Interviewer: A tryptophan sits in a loop at this site on the target, a GUN4 domain-containing protein from Leptolyngbyales. The starting design is a 64-residue minibinder.

Target: MSQQLPDEHYQTLSNYLESNQWKEADQATTLLMQQSSTDLLILDELWTRFSAGRFGFSIQSQIWQEVGCAIAAPPHYNYSSSWESGDSDFEQEKIDKFAQRVGWINNRSQWVGYEDLNFSLNAPYGHLPIGHGRSMGSLIRRFSYIVAAKNV

Starting binder: SEDKERLLEAFTRAARERGFSEEKIEKDLRKLRGMNFDEIQDWLFANGFPPDPKNPFKFIPPGQ

Computed backbone of the complex, before any changes:
Amino acid sequence: MSQQLPDEHYQTLSNYLESNQWKEADQATTLLMQQSSTDLLILDELWTRFSAGRFGFSIQSQIWQEVGCAIAAPPHYNYSSSWESGDSDFEQEKIDKFAQRVGWINNRSQWVGYEDLNFSLNAPYGHLPIGHGRSMGSLIRRFSYIVAAKNV
Amino acid sequence: SEDKERLLEAFTRAARERGFSEEKIEKDLRKLRGMNFDEIQDWLFANGFPPDPKNPFKFIPPGQ
């Protein structure tokens, strides 16, 4: 009889979400996202369930698509050329619009530092999780994966 | 890459301005030099150096 051992990091995340420890839940999510074995859809289900649909990759990917951000085939993005061309400026403008919608850019048009984020249910829809990475490449990879996985 | 070195120089300047010790800056730089541009940006976001939306080589001071 095979036995699936509980992944204590998923349980740790679940415990934080259940007890409304949103910052700790985000930090646990960041650690999980750095592991190749992690199933991002499990993270999404936990965040969605315990936030009653306010948080999670699903609502973030919906907003991502609504503002028109890129959905890319994986995986290599050459960043050495992007900041000096017009292509990265166009995509960054859309990503900034996404960030404004989810509250990662404040009303002074500035990216919010991690310690200044709103770790509560009063935050905008899709505000959490931050998870691993807010760079353009990390966000494109995250939401390209989520959109593809959900369309199966 | 040229953009990666520019980003690390911008980080170094910003960290000095905030009063970080040269020892801490050197330790961070040794870690960051092993990363690509994207990974460095992710680290900077997580460590109190969110970029200016209009210039990825400038950083928003804490608490703004």

Designer: That tryptophan is the target's W111. All the structures and outcomes here come from computation, and none from experiment. Each candidate edits the incumbent, the best binder so far, and is compared with it.

Interviewer: Tell me if D3N with Q41D compromises binding.

Designer: Yes, predicted binding is compromised. In helix 1, D3N removes a negative charge near target E84. In helix 3, Q41D puts a shorter, charged residue where glutamine rests against target S135. The candidate can't be placed reliably, and neither edit can be singled out.

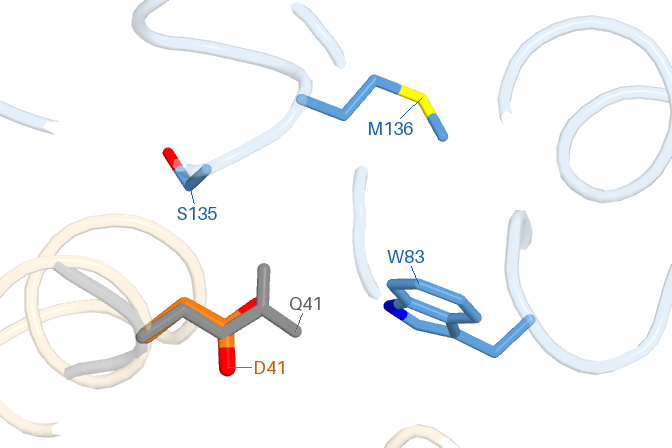
Q41D overlaid on the earlier pose near target W83, S135 and M136, with the old side chain gray, the new one orange and target residues blue. In every panel, a dashed line is a polar contact in that particular model; the discussion ignores those that don't recur across predictions.

Interviewer: If D38E were adopted, would it be worth keeping?

Designer: No, predicted binding declines. D38, in helix 3, lies against target Y79 and forms a salt bridge with target R141. Glutamate keeps the charge but reaches farther, and the pose becomes uncertain, suggesting that size matters here.

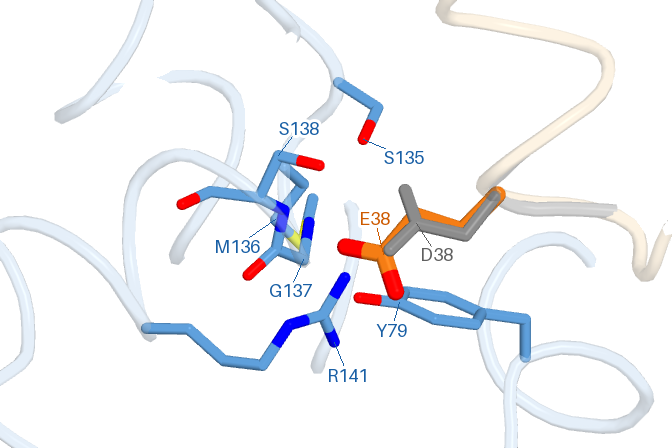
D38E overlaid on the earlier pose, near target Y79, S135 and R141.

Interviewer: D3N with D42K: keep or toss?

Designer: Toss; modelled binding worsens. D42, in helix 3, touches target G133 and hydrogen-bonds to the target's R134 and S135 backbone and its S135 and S138 side chains. Lysine can't accept such bonds, which may explain the lack of a dependable pose, though D3N is also present.

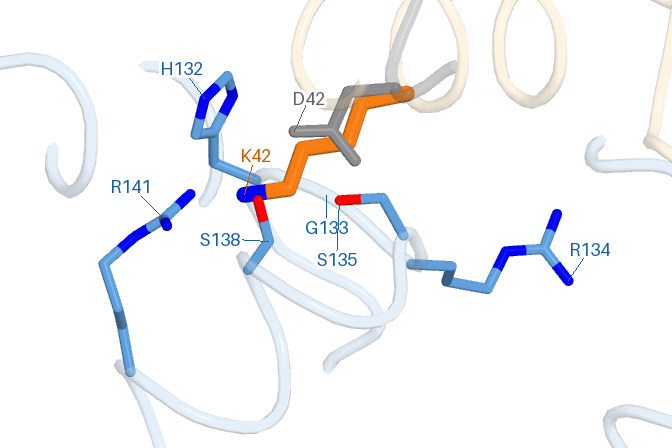
D42K overlaid on the earlier pose, near target R134, S135 and S138.

Interviewer: Weaker or stronger: the binder with P53R?

Designer: Much stronger, by prediction. The loop proline lies against target Q110 and W111. Arginine reaches target D96, I105 and S109, forming a salt bridge with D96 and a hydrogen bond to the S109 backbone. Its length and positive charge probably account for the gain.

Elsewhere, binder P50 meets target G113 and binder Q64's backbone bonds to target R108, while D38 loses target Y79 and I60 loses target W111. This becomes the incumbent.

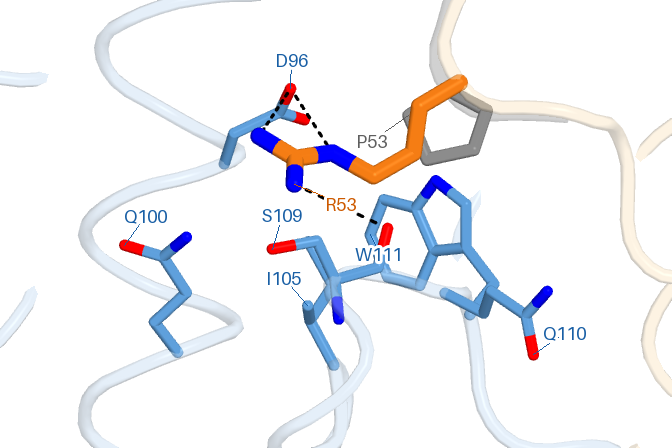
P53R with target D96, I105, S109, Q110 and W111.

Interviewer: Which direction does affinity move with F45Y?

Designer: Sharply downward in the prediction. F45, in helix 3, nestles against target W111 and R134. Tyrosine adds only a hydroxyl, yet no convincing pose remains. That spot may lack room or a partner for a polar group.

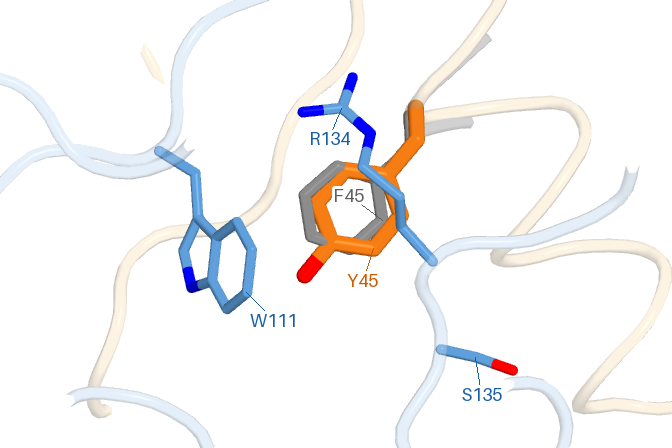
F45Y with target W111, R134 and S135.

Interviewer: Does binding get worse or better with N36S and D42E?

Designer: Much worse, most likely. Loop residue N36 has no lasting target contact, whereas D42 holds the hydrogen-bond network around target S135. The placement becomes doubtful. I suspect the longer acid overshoots, but the edits aren't separated.

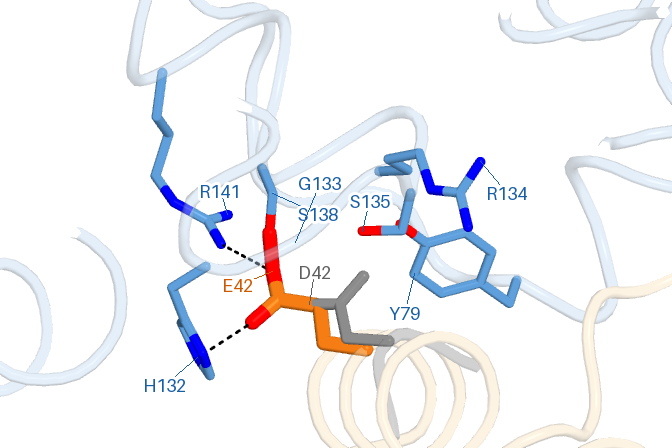
D42E with target G133, R134, S135 and S138.

Interviewer: Tell me if R53P with G63L compromises binding.

Designer: Yes, severely, as modelled. Proline returns to target Q110 and W111, giving up the salt bridge and the S109 bond. Near the binder's end, leucine leans on target D116, which glycine only grazes. The pose shifts and Q64 loses its bond to target R108. Losing arginine is the likely cause, given P53R's effect alone.

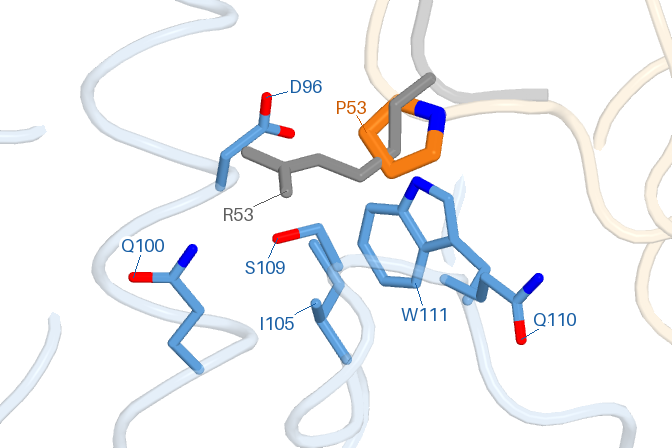
R53P with target D96, S109, Q110 and W111.

Interviewer: Would D38T with E39Y be worth keeping?

Designer: No, computed binding declines steeply. In the incumbent, D38 rests on target S135 and pairs with target R141, while neighbouring E39 has no regular partner. Threonine drops the charge and adds a branch, and tyrosine adds bulk. Either could contribute to the unresolved pose.

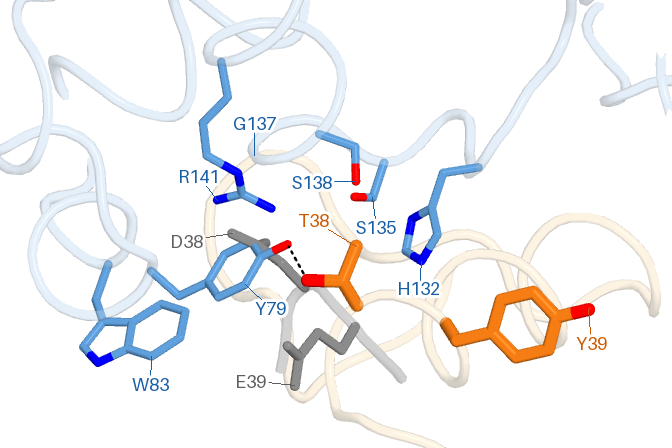
D38T and E39Y with target H132, S135 and R141.

Interviewer: E39L with R53N: keep or toss?

Designer: Toss; predicted binding is far worse. L39 merely brushes target H132. N53 keeps the bond to the target's S109 backbone but loses target D96 and I105. That bond alone seems insufficient, although E39L may share the blame.

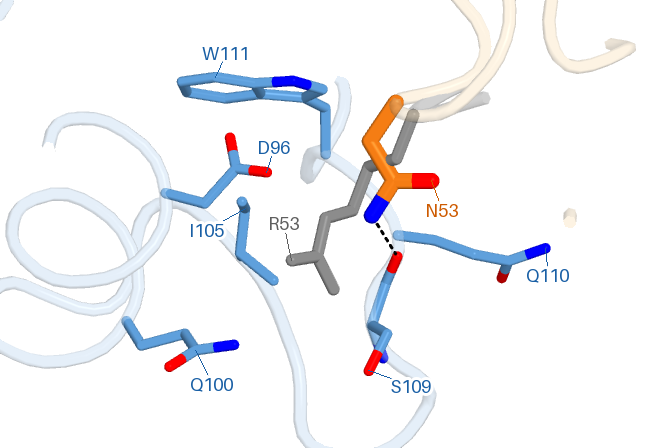
R53N with target D96, I105 and S109.

Interviewer: Weaker or stronger with D38H?

Designer: Much weaker, computationally. Histidine sits against target G137, giving up S135 and the R141 salt bridge. Binder R53 and Q64 also lose their bonds to target S109 and R108, so the bulkier ring appears to disturb distant contacts too.

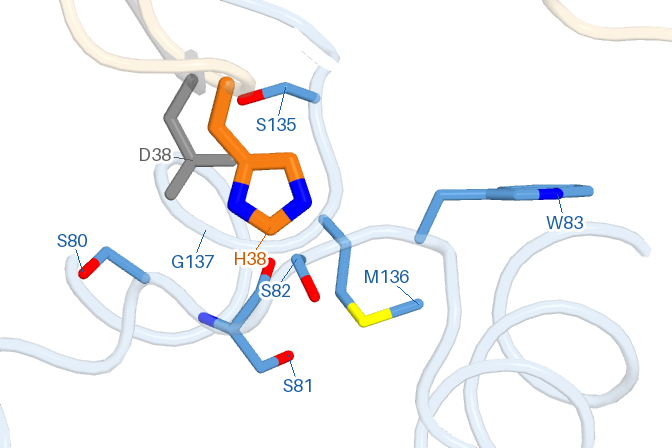
D38H with target W83, S135 and G137.

Interviewer: Which way does affinity move with P50Q?

Designer: Far downward, the prediction says. P50, in the binder's loop, fits against target W111 and G113. Glutamine leaves the docking uncertain, perhaps because it gives up both a compact nonpolar ring and proline's restraint on the backbone.

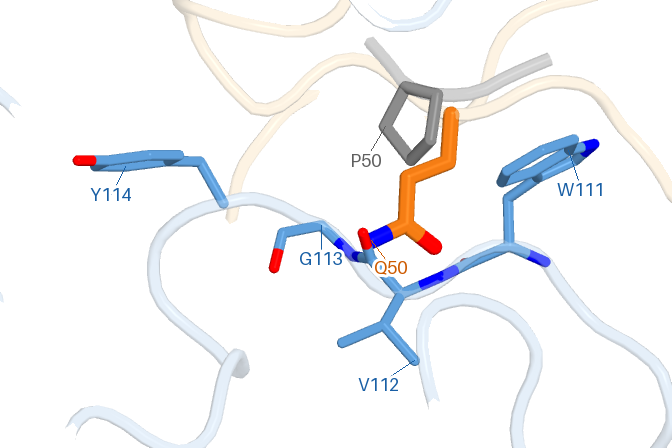
P50Q overlaid on the earlier pose, near target W111 and G113.

Interviewer: Worse or better with D38S and P51W?

Designer: Much worse, most likely. Serine can't form the salt bridge to target R141, and tryptophan is far larger than the loop proline lying on target W111. With no trustworthy pose, I can't divide the loss between them.

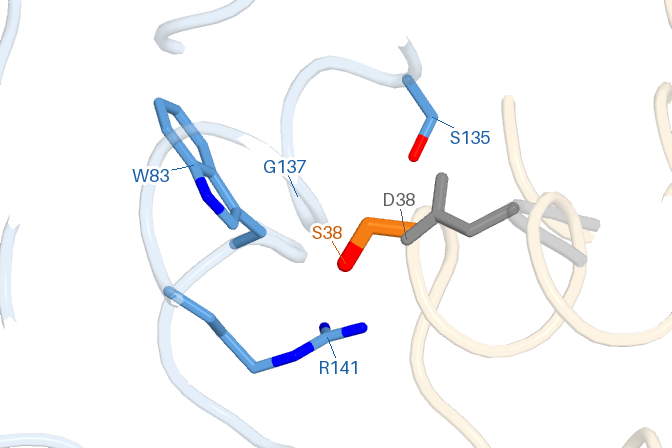
D38S with target S135, G137 and R141.

Interviewer: Tell me if D38W with D42Q compromises binding.

Designer: Yes, heavily, by prediction. Both aspartates facing the target's S135 region become larger and neutral, and the binder has no clear placement. Crowding and lost charge are both plausible reasons.

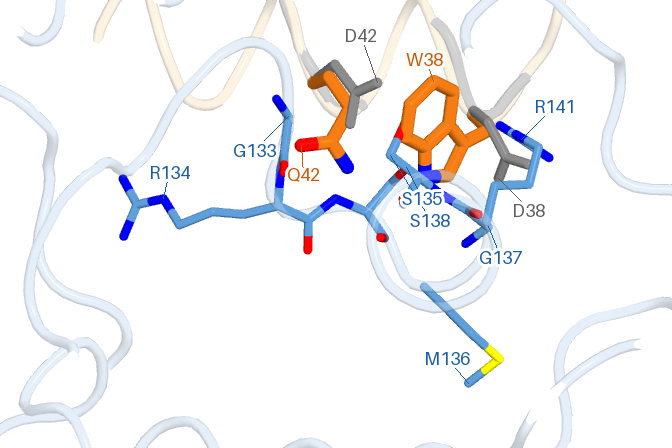
D38W and D42Q overlaid on the earlier pose, near target S135, S138 and R141.

Interviewer: Would F45G with P51K be worth keeping?

Designer: No, expected binding falls greatly. Both original rings touch target W111. Glycine removes one and tends to loosen helices, while lysine replaces the other with a flexible, charged chain. The pose is unreliable, possibly because W111 loses its nonpolar partners.

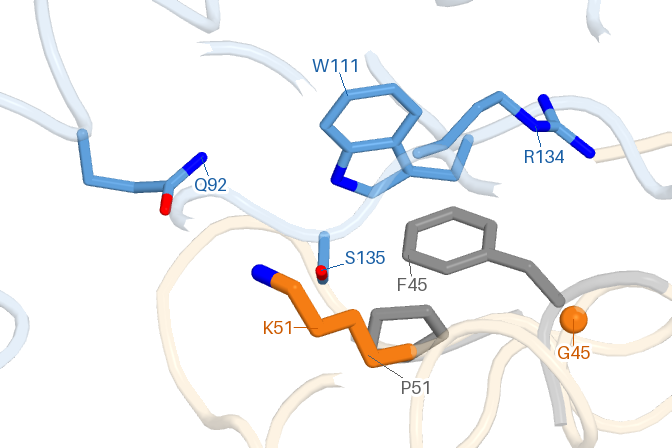
F45G and P51K overlaid on the earlier pose, near target W111 and R134.

Interviewer: P51A: keep or toss?

Designer: Toss; modelled binding worsens drastically. Even small, nonpolar alanine yields no credible pose. This isolates P51, and suggests that its ring matters for contact with target W111, for loop shape, or both.

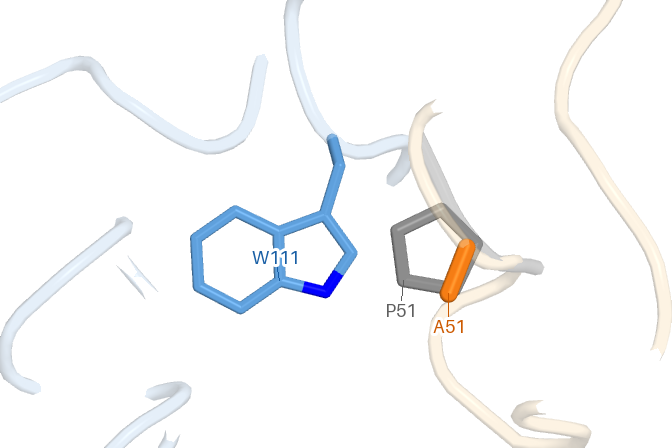
P51A overlaid on the earlier pose, beside target W111.

Interviewer: Weaker or stronger with F37W and I60V?

Designer: Stronger, by prediction. In the incumbent, F37 in helix 3 has no consistent contact, whereas the larger tryptophan reaches target S80, S81 and W83. Loop residue 60 touches target Q110 either way. That points to W37, though neither edit appears alone.

R53 trades packing against target S109 for another hydrogen bond to it, Q64's backbone bonds to target N106, and D38 loses its salt bridge. Both edits join the incumbent.

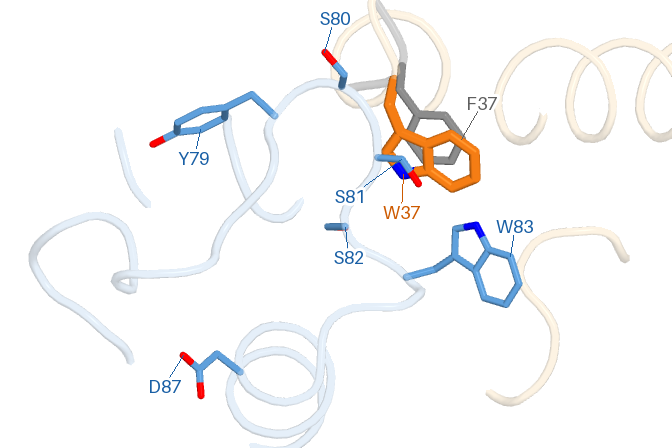
F37W with target S80, S81 and W83.

Interviewer: Which direction does affinity move with N36L?

Designer: Essentially nowhere, as computed. The asparagine only skims target Y79, and leucine finds no stable contact, so little seems at stake. The incumbent keeps N36.

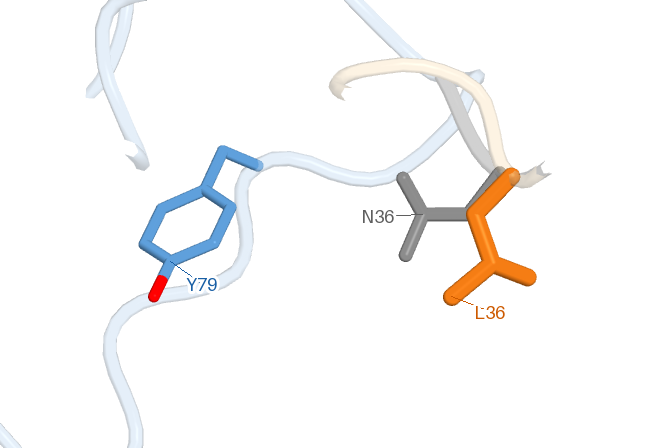
N36L beside target Y79.

Interviewer: Worse or better with D38Y?

Designer: Far worse, most likely. D38 now hydrogen-bonds to target Y77, and both rests on target S135 and bonds to it through the backbone. Tyrosine leaves the pose in doubt. With the salt bridge already gone, aspartate's compact, polar shape seems important in itself.

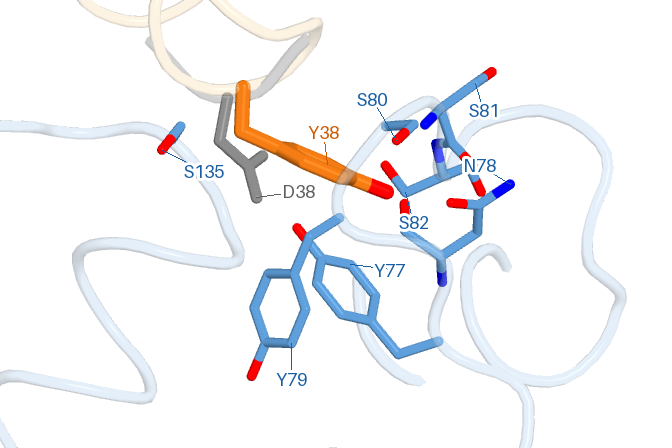
D38Y overlaid on the earlier pose, near target Y77, Y79 and S135.

Interviewer: Tell me if Q41L with P51S compromises binding.

Designer: Yes, predicted binding suffers greatly, and no firm pose emerges. Q41 hardly reaches target S135 now, but serine removes the proline ring from target W111. Given P51A, that could suffice, so leucine's effect is unknown.

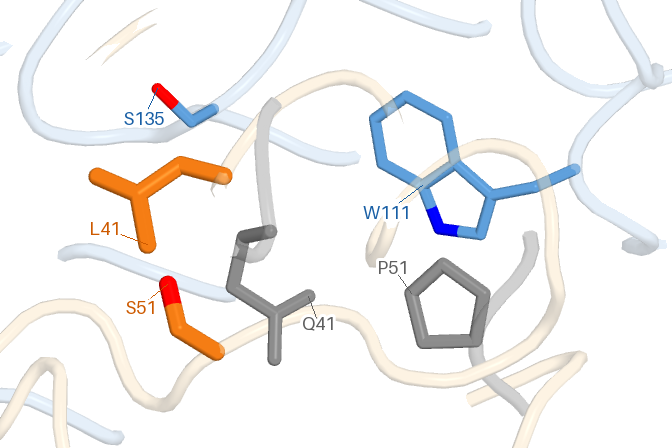
Q41L and P51S with target W111 and S135.

Interviewer: Which design is best overall?

Designer: The one carrying F37W, P53R and I60V. It has a confidently modelled interface and is predicted to bind far better than the start.

Final binder: SEDKERLLEAFTRAARERGFSEEKIEKDLRKLRGMNWDEIQDWLFANGFPPDRKNPFKFVPPGQ

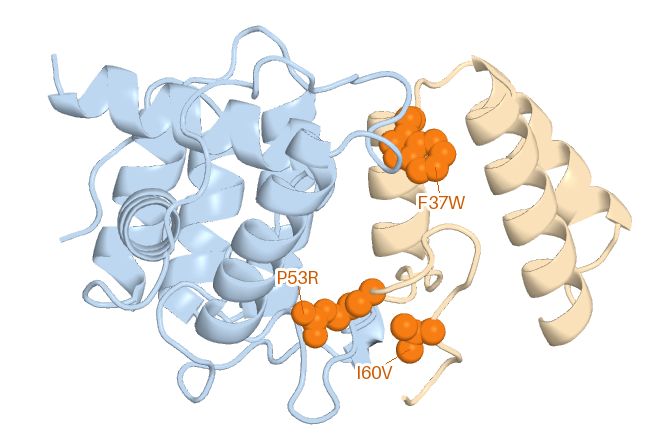
The final complex, with the target pale blue, the binder pale orange and side chains that differ from the start as orange spheres.

Interviewer: What does this target want from a binder?

Designer: The predictions favor nonpolar rings around target W111, supplied by binder F45, P50 and P51. They favor short acids near target S135: D38, and probably D42, which is only ever edited alongside another residue. The clearest gain is a long, positive side chain at binder position 53, reaching target D96. A broad aromatic at position 37, against target S80, S81 and W83, also appears helpful.

They argue against replacing either aspartate, even with glutamate, adding a hydroxyl to F45, exchanging P50 or P51, or shortening R53.